The target was a transcriptional regulator with an XRE-family HTH domain, from Methylobacteriaceae.

Target sequence: MRSVRDDDRAIGQRVKAARRRLGLSLADLAALASVTPAQMEKYESGANPLSAARLATLAEHLGASADDLLGLGAVEAPDSRVSEEAQSLAEAFDRLPPGQLKDGVYRLVLAAAAESLPPRRDPH

Starting minibinder sequence: SEKERYLKQAKVYIKVFKRAVKGYKKALKKAKKKGKSKELIDNIKNMIKQIKKVIKFLKKFLKNPKPPKEVIEEARLSNRVTALALNILREAIA

Predicted starting complex, target first:
Amino acid sequence: MRSVRDDDRAIGQRVKAARRRLGLSLADLAALASVTPAQMEKYESGANPLSAARLATLAEHLGASADDLLGLGAVEAPDSRVSEEAQSLAEAFDRLPPGQLKDGVYRLVLAAAAESLPPRRDPH
Amino acid sequence: SEKERYLKQAKVYIKVFKRAVKGYKKALKKAKKKGKSKELIDNIKNMIKQIKKVIKFLKKFLKNPKPPKEVIEEARLSNRVTALALNILREAIA
């Protein structure tokens, strides 16, 4: 059985990795989360545990799923992970107000999906 | 103050969206090199344009902040959808 401290360290390292993928400093993520940089450092090291509510908020800011930060996405079946990403996109897309960015995302995703399909071959 | 926090968050999102533009520009070059369809290329160009408009809007917000909570929430949602769309695009042009 893993200790709470070991789980907190692993979660913190995933938060740090996600932050670094976006090119954000510790202070940048602290600003998004409305905490001090010292508090964010303790979250990333695992010295302070992250509540579920705070982890969900961090995942939103990082463009990541909370399950990925918890390490559940790494051990889940590939089909359920793909479904979860699609569900996350759909939910965020629905909440986005109408506008040119929303339309652009929709059209881009459809165009990208069409590139993944083989060309249609019509004998006629 | 709360207003100062929202302004600080807007500055962070400007950085995030500038990085997203770089990602889409790199994907555009790769799509052209791989001979992807005109439709895909045009939609990538449009995405770059729309993200640049988001950046411009956030810069205006810094100068004349209005309802700051709503602006930050829209930036958060926009980041999620543009980041996921870029991942889908990268797979399609790999």

Every structure and binding outcome here was computed, and nothing was measured.

The first mutant combined Gln50Ile and Ala85Lys, and was predicted to weaken binding severely compared with the starting design, the initial baseline. The binder's Gln50 had rested against target Gln100 and Leu101, while its Ala85 lay just within reach of target Val105, Leu108 and Val109. The mutant could not be placed reliably on the target. A long, charged lysine probably suited that hydrophobic patch poorly, though the loss of glutamine may also have mattered.

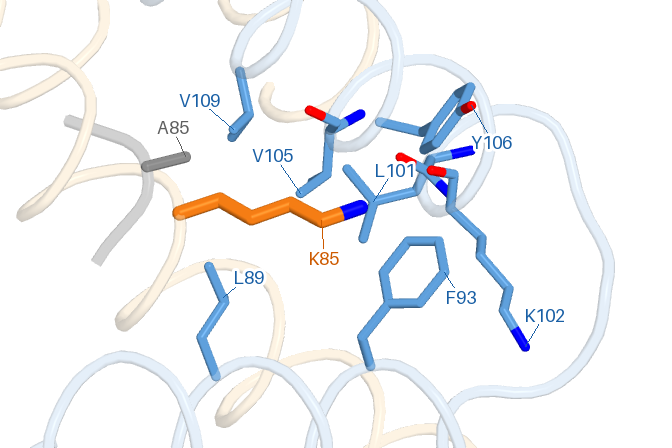
Ala85Lys overlaid on the baseline pose near target Phe93, Val105 and Val109, with the old side chain gray, the new one orange and target residues blue. Throughout, dashed lines are the polar contacts of just the one model drawn; the text goes by what most predictions agree on, which may be fewer bonds.

Ser37Ile with Ile44Leu left predicted binding about the same. In the binder's loop, Ile37 kept the backbone hydrogen bond to target Glu115 but exchanged serine's side-chain bond for packing. On helix 2, Leu44 settled more fully against target Leu108, while contacts with target Phe93 and Val109 disappeared elsewhere. Gains and losses may have cancelled, and the baseline stayed.

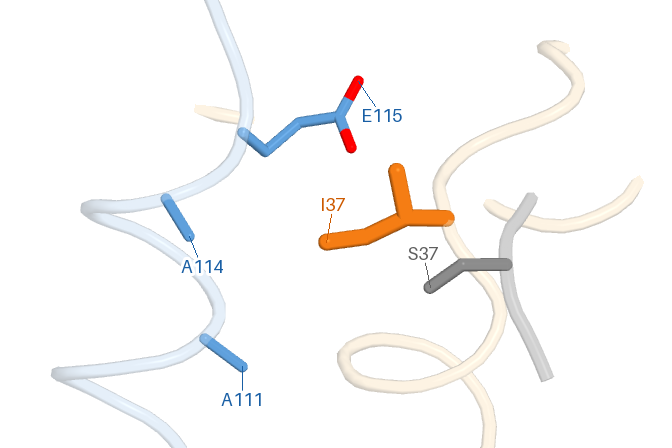
Ser37Ile beside target Ala111, Ala114 and Glu115.

With Val16Leu and Arg76Pro, the design was far less likely to bind, by the model. Val16 on the binder's helix 1 had touched target Leu24, and Arg76 on helix 3 had leaned on target Glu60 and His61. No trustworthy arrangement of the new complex emerged. Proline lacks the backbone hydrogen that helps hold a helix together, making it a plausible culprit, but the larger leucine could have contributed.

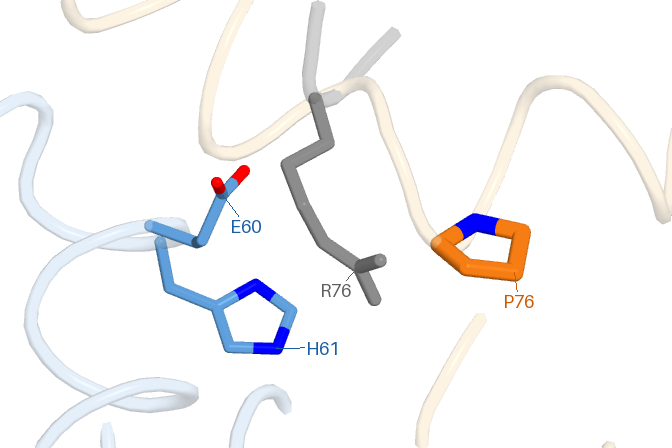
Arg76Pro overlaid on the baseline pose, next to target Glu60 and His61.

Lys36Phe and Arg76Met together were predicted to improve binding. Both positions kept their partners: Phe36 in the loop lay against target Glu115, and Met76 against target Glu60 and His61. The binder's Tyr13 also gained packing with that histidine. Such similar contacts do not readily explain the improvement or show which edit produced it. This mutant became the baseline.

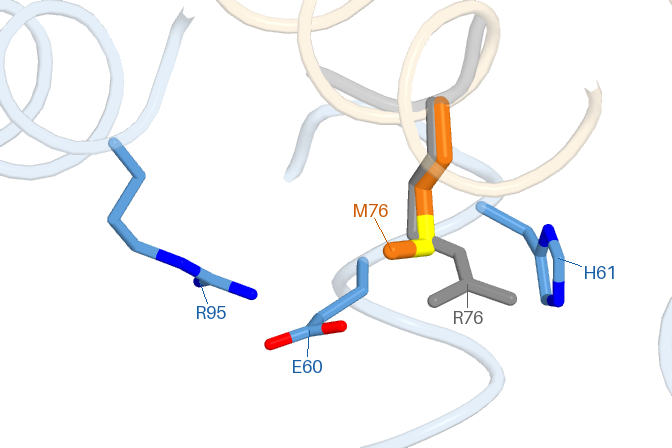
Arg76Met with target Glu60, His61 and Arg95.

Next came Asn43Asp and Arg80Ile, which were predicted to strengthen binding greatly. On helix 2, Asp43 preserved the packing against target Arg107 and Leu108, and its negative charge added a salt bridge to the arginine. On helix 3, Arg80 had touched target Glu60 and Ala92 while sitting close to another positive charge, target Arg95. Ile80 instead nestled against target Leu22, Gly63 and Ala92.

Nearby, the binder's Glu73 formed a salt bridge with target Arg95, and on helix 1 its Arg19 formed one with target Asp28. Better charge matching and a hydrophobic fit probably both helped, although their shares cannot be separated. Both edits were carried forward.

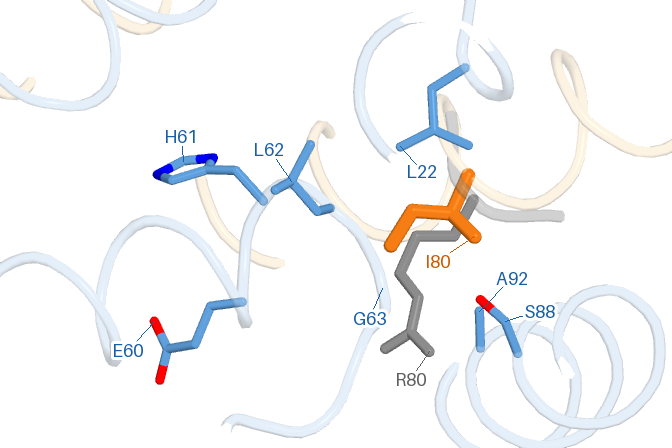
Arg80Ile among target Leu22, Glu60, Gly63 and Ala92.

Glu74Gln plus Ala92Lys made no appreciable difference to predicted binding, and neither was kept. The binder's Gln74 lay against target Pro97 just as glutamate had, suggesting that this contact did not need a charge. Near the end of helix 3, Lys92 retained the contact with target Ala112 and reached Glu115, but formed no salt bridge.

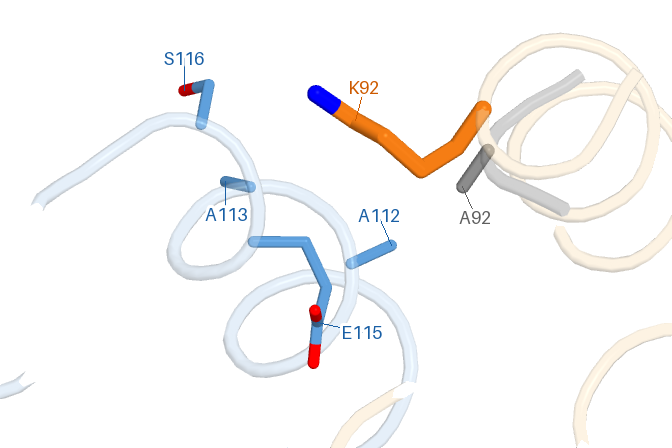
Ala92Lys near target Ala112, Glu115 and Ser116.

A mutant carrying Lys8Arg, Val12Thr, Met76Arg and Asn79Tyr was more likely to bind, by the model. Where Lys8 had only grazed target Ala31, Arg8 packed against it and hydrogen-bonded to its backbone and to target Ser34. Thr12 kept valine's contacts with target Asp28 and Leu32. The restored Arg76 made a salt bridge to target Glu60 and a hydrogen bond to its backbone, despite lying near target Arg95.

Tyr79 rested on target Leu22 and Leu24, which asparagine had scarcely reached, and hydrogen-bonded to the Leu22 backbone. An aromatic ring with a polar tip seems well suited to that mixed surface, but no single edit can take the credit. All four entered the baseline.

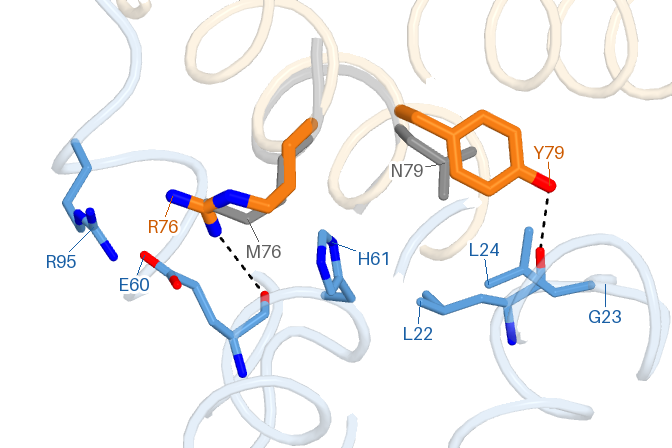
Met76Arg and Asn79Tyr with target Leu22, Leu24, Glu60 and Arg95.

After Ser37Val and Glu73Gln, predicted binding was essentially unchanged. Val37 lost serine's hydrogen bonds to target Glu115, and the neutral Gln73 gave up the salt bridge to target Arg95. These polar links apparently contributed little on balance, perhaps because water competes well for such groups. The baseline was retained.

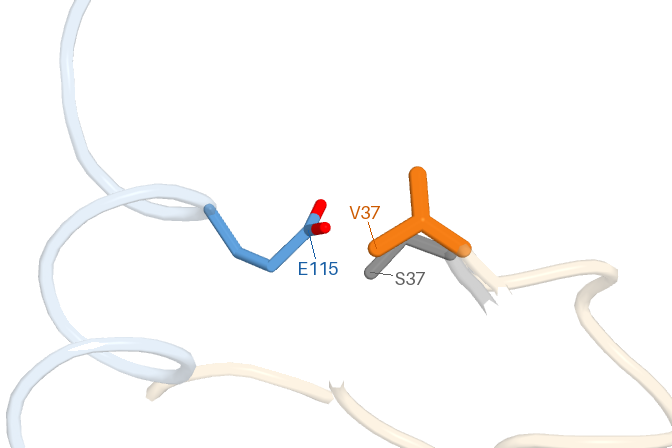
Ser37Val beside target Glu115.

Val16Leu and Arg76Pro were then tried on the current baseline, where they were predicted to impair binding sharply. Leu16 touched the same target residues as valine, Leu24 and Asp28. Pro76, however, lost all of arginine's interactions with target Glu60, and the neighbouring salt bridge from binder Glu73 to target Arg95 vanished. That fits the idea of proline disturbing helix 3, although helix 1 also lost some packing and the edits were never tested apart.

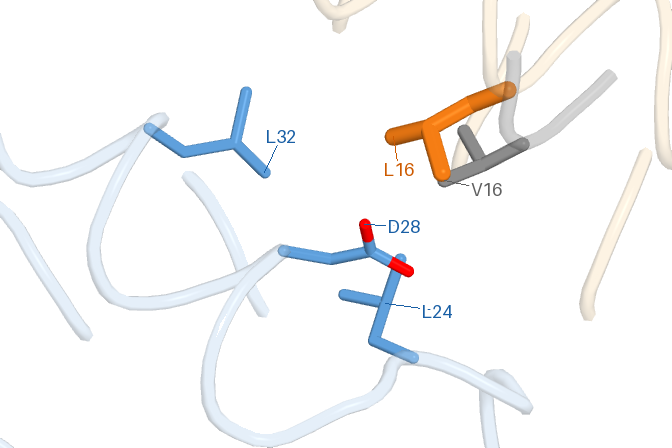
Val16Leu near target Leu24, Asp28 and Leu32.

Pairing Leu40Tyr with Ala83Leu made the design much less likely to bind, by the model. Tyr40 stayed against target Ala111 and Ala112 but lost Glu115, while Leu83 reached target Leu24 in addition to Leu22. Over on helix 1, the binder's Arg8 lost its hold on target Ala31 and Ser34. One or both of the bulkier side chains may have shifted how the binder sat.

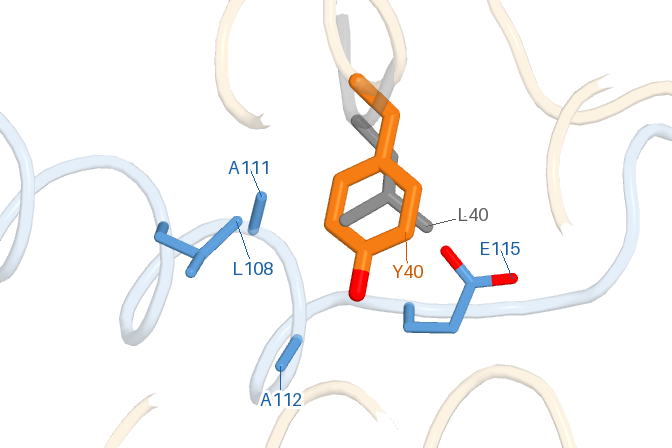
Leu40Tyr with target Leu108, Ala111, Ala112 and Glu115.

Thr12Ser and Val81Phe were predicted to weaken binding by a wide margin. The smaller Ser12 kept target Leu32 but no longer touched Asp28. Val81 had occupied a hydrophobic patch formed by target Leu89, Ala92, Phe93 and Val105, and Phe81 lost the contact with that leucine despite its greater size. Binder Arg8 again came away from the target. The ring may have been too large for the site, though serine's reduced packing could share the blame.

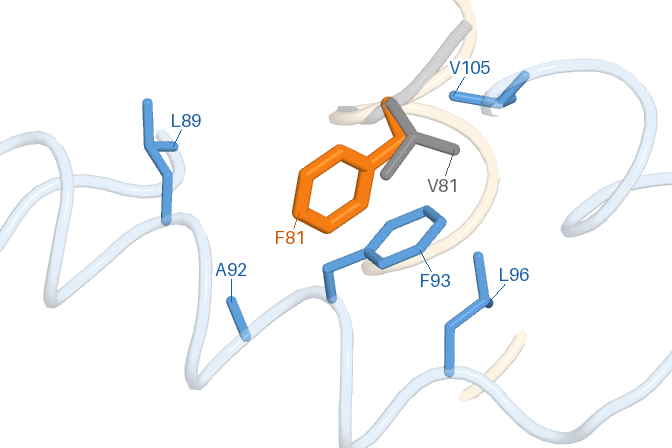
Val81Phe among target Leu89, Ala92, Phe93 and Val105.

The mutant with Ser37Arg and Leu89Val was about as likely to bind as the baseline, by the model, and was set aside. Arg37 kept its backbone hydrogen bond to target Glu115 and, in place of serine's side-chain bond, made one to the backbone of target Ala114. The binder's Val89 still reached target Leu108, so a shorter hydrophobic side chain seemed sufficient there.

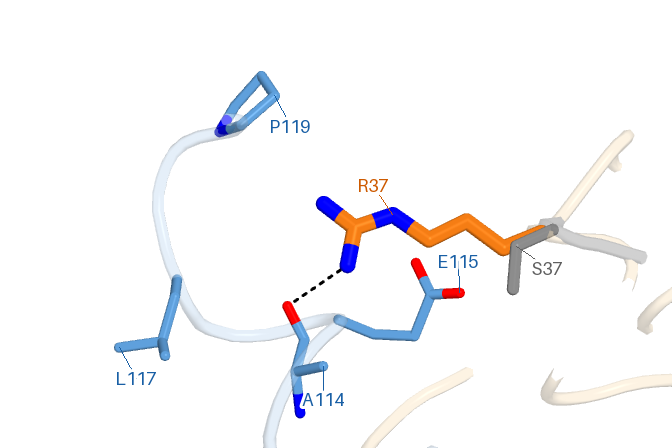
Ser37Arg near target Ala114, Glu115 and Leu117.

Glu39Leu with Leu40Ala had little effect on predicted binding, leaving the baseline in place. Binder position 39 had no consistent target partner before or after. Ala40 still touched target Glu115 but fell short of Ala111 and Ala112. That packing appeared dispensable, so the earlier Tyr40 mutant more plausibly suffered from added bulk, here or at position 83, than from a need for Leu40.

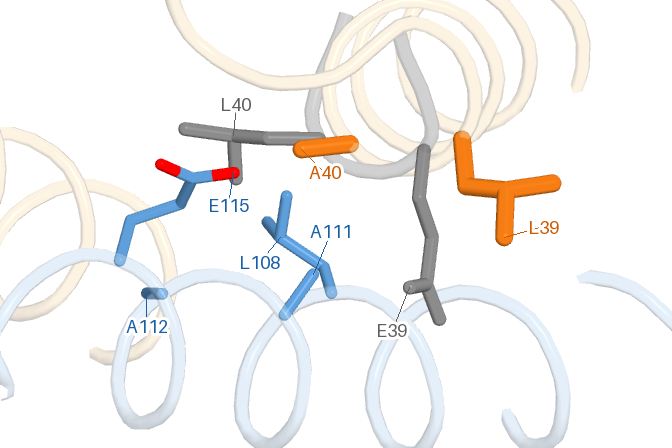
Leu40Ala and Glu39Leu with target Ala111, Ala112 and Glu115.

For Thr12Val and Leu89Phe, the binding prediction held steady, and neither edit was adopted. Val12 touched target Asp28 and Leu32 as threonine had, suggesting that the hydroxyl added little to the earlier four-edit gain. The binder's Phe89 lay against target Leu108, as leucine and valine had both done, with no evident benefit from the ring.

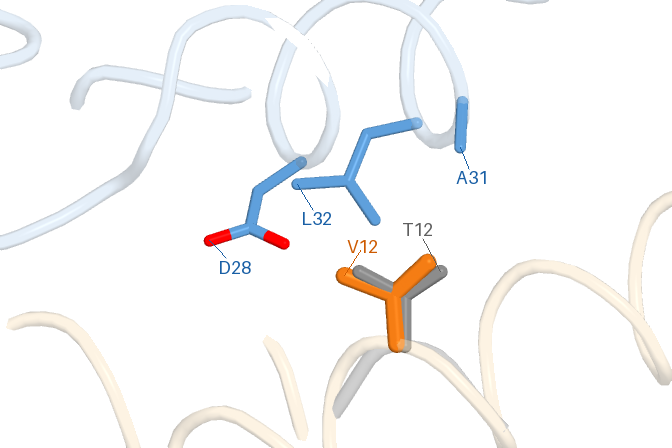
Thr12Val beside target Asp28, Ala31 and Leu32.

Asn46Asp and Ala92Thr were predicted neither to strengthen nor to weaken binding noticeably. Asn46 had only brushed target Gly104, whereas Asp46 formed a salt bridge with target Arg107. Thr92 touched target Glu115 as well as Ala112, but the binder's Leu89 lost contact with target Leu108. An extra salt bridge was thus no guarantee of progress, and the baseline stood.

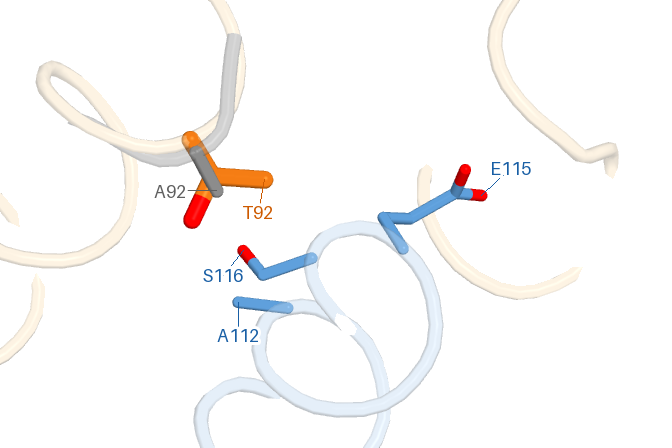
Ala92Thr near target Ala112, Glu115 and Ser116.

The combination of Ser37Gln, Ile44Phe, Gln50Thr and Tyr79Ile was predicted to impair binding. Gln37 kept the backbone hydrogen bond to target Glu115, and Phe44 packed against target Leu108. Thr50 still touched target Gln100 and Leu101, although binder Lys53 lost its hydrogen bond to Gln100. The clearest change was at Ile79, which kept none of tyrosine's contacts with target Leu22 and Leu24. That loss is a likely contributor, but the other edits cannot be ruled out.

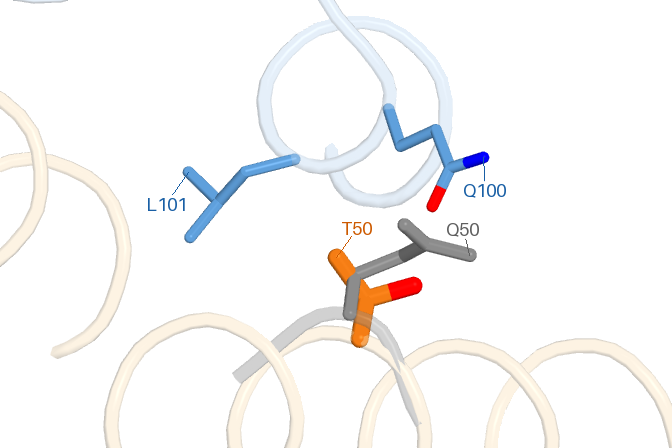
Gln50Thr beside target Gln100 and Leu101.

Glu73Ile and Leu84Gln left predicted binding roughly where it was, and were not carried forward. Ile73 gave up the salt bridge to target Arg95, which again looked optional. Gln84 held on to target Leu22 and Leu89 while losing Glu85 and Ser88. Its methylene groups may have stood in for part of leucine's hydrophobic surface.

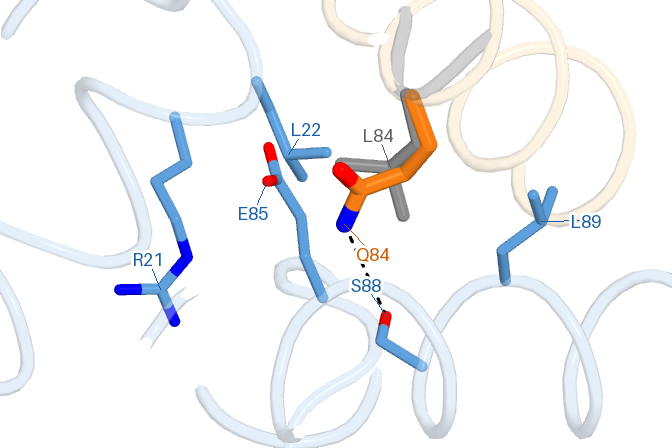
Leu84Gln among target Leu22, Glu85, Ser88 and Leu89.

The best design overall carried Lys8Arg, Val12Thr, Lys36Phe, Asn43Asp, Asn79Tyr and Arg80Ile, with position 76 back at its original arginine. By the model, it was far more likely to bind than the starting design, and its interface was predicted with confidence.

Final minibinder sequence: SEKERYLRQAKTYIKVFKRAVKGYKKALKKAKKKGFSKELIDDIKNMIKQIKKVIKFLKKFLKNPKPPKEVIEEARLSYIVTALALNILREAIA

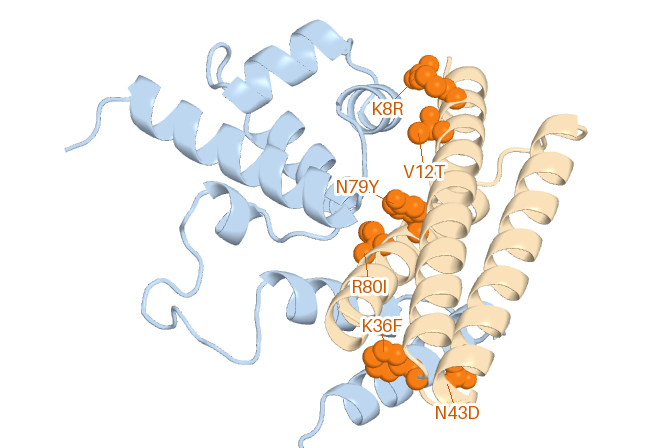
The whole final complex, with the target pale blue, the binder pale orange and the side chains that differ from the start as orange spheres.

For this target, the predictions favor a closely fitted hydrophobic face on the binder's helix 3. That means a tyrosine at 79 over target Leu22 and Leu24, a nonpolar isoleucine at 80 against target Leu22 and Ala92, and a compact valine at 81 against target Leu89, Phe93 and Val105. Binder Leu77 and Met47 extended this packing, though neither was varied.

Around that face, the favored designs had polar side chains matched to their neighbours: Arg8 reaching target Ala31 and Ser34, Asp43 near target Arg107, and Gln50 beside target Gln100. The Asp43 salt bridge was absent from the final structure, so its importance is uncertain. Either arginine or methionine served at binder position 76, and either valine or threonine at 12. Binder positions 37, 73, 89 and 92 accepted varied side chains with little predicted effect.

The predictions argue against proline at binder position 76, lysine at 85, giving up Tyr79 or Gln50, and added bulk at 16, 40, 81 or 83. Each warning comes from mutants with several edits, so it applies most firmly to the combinations tried.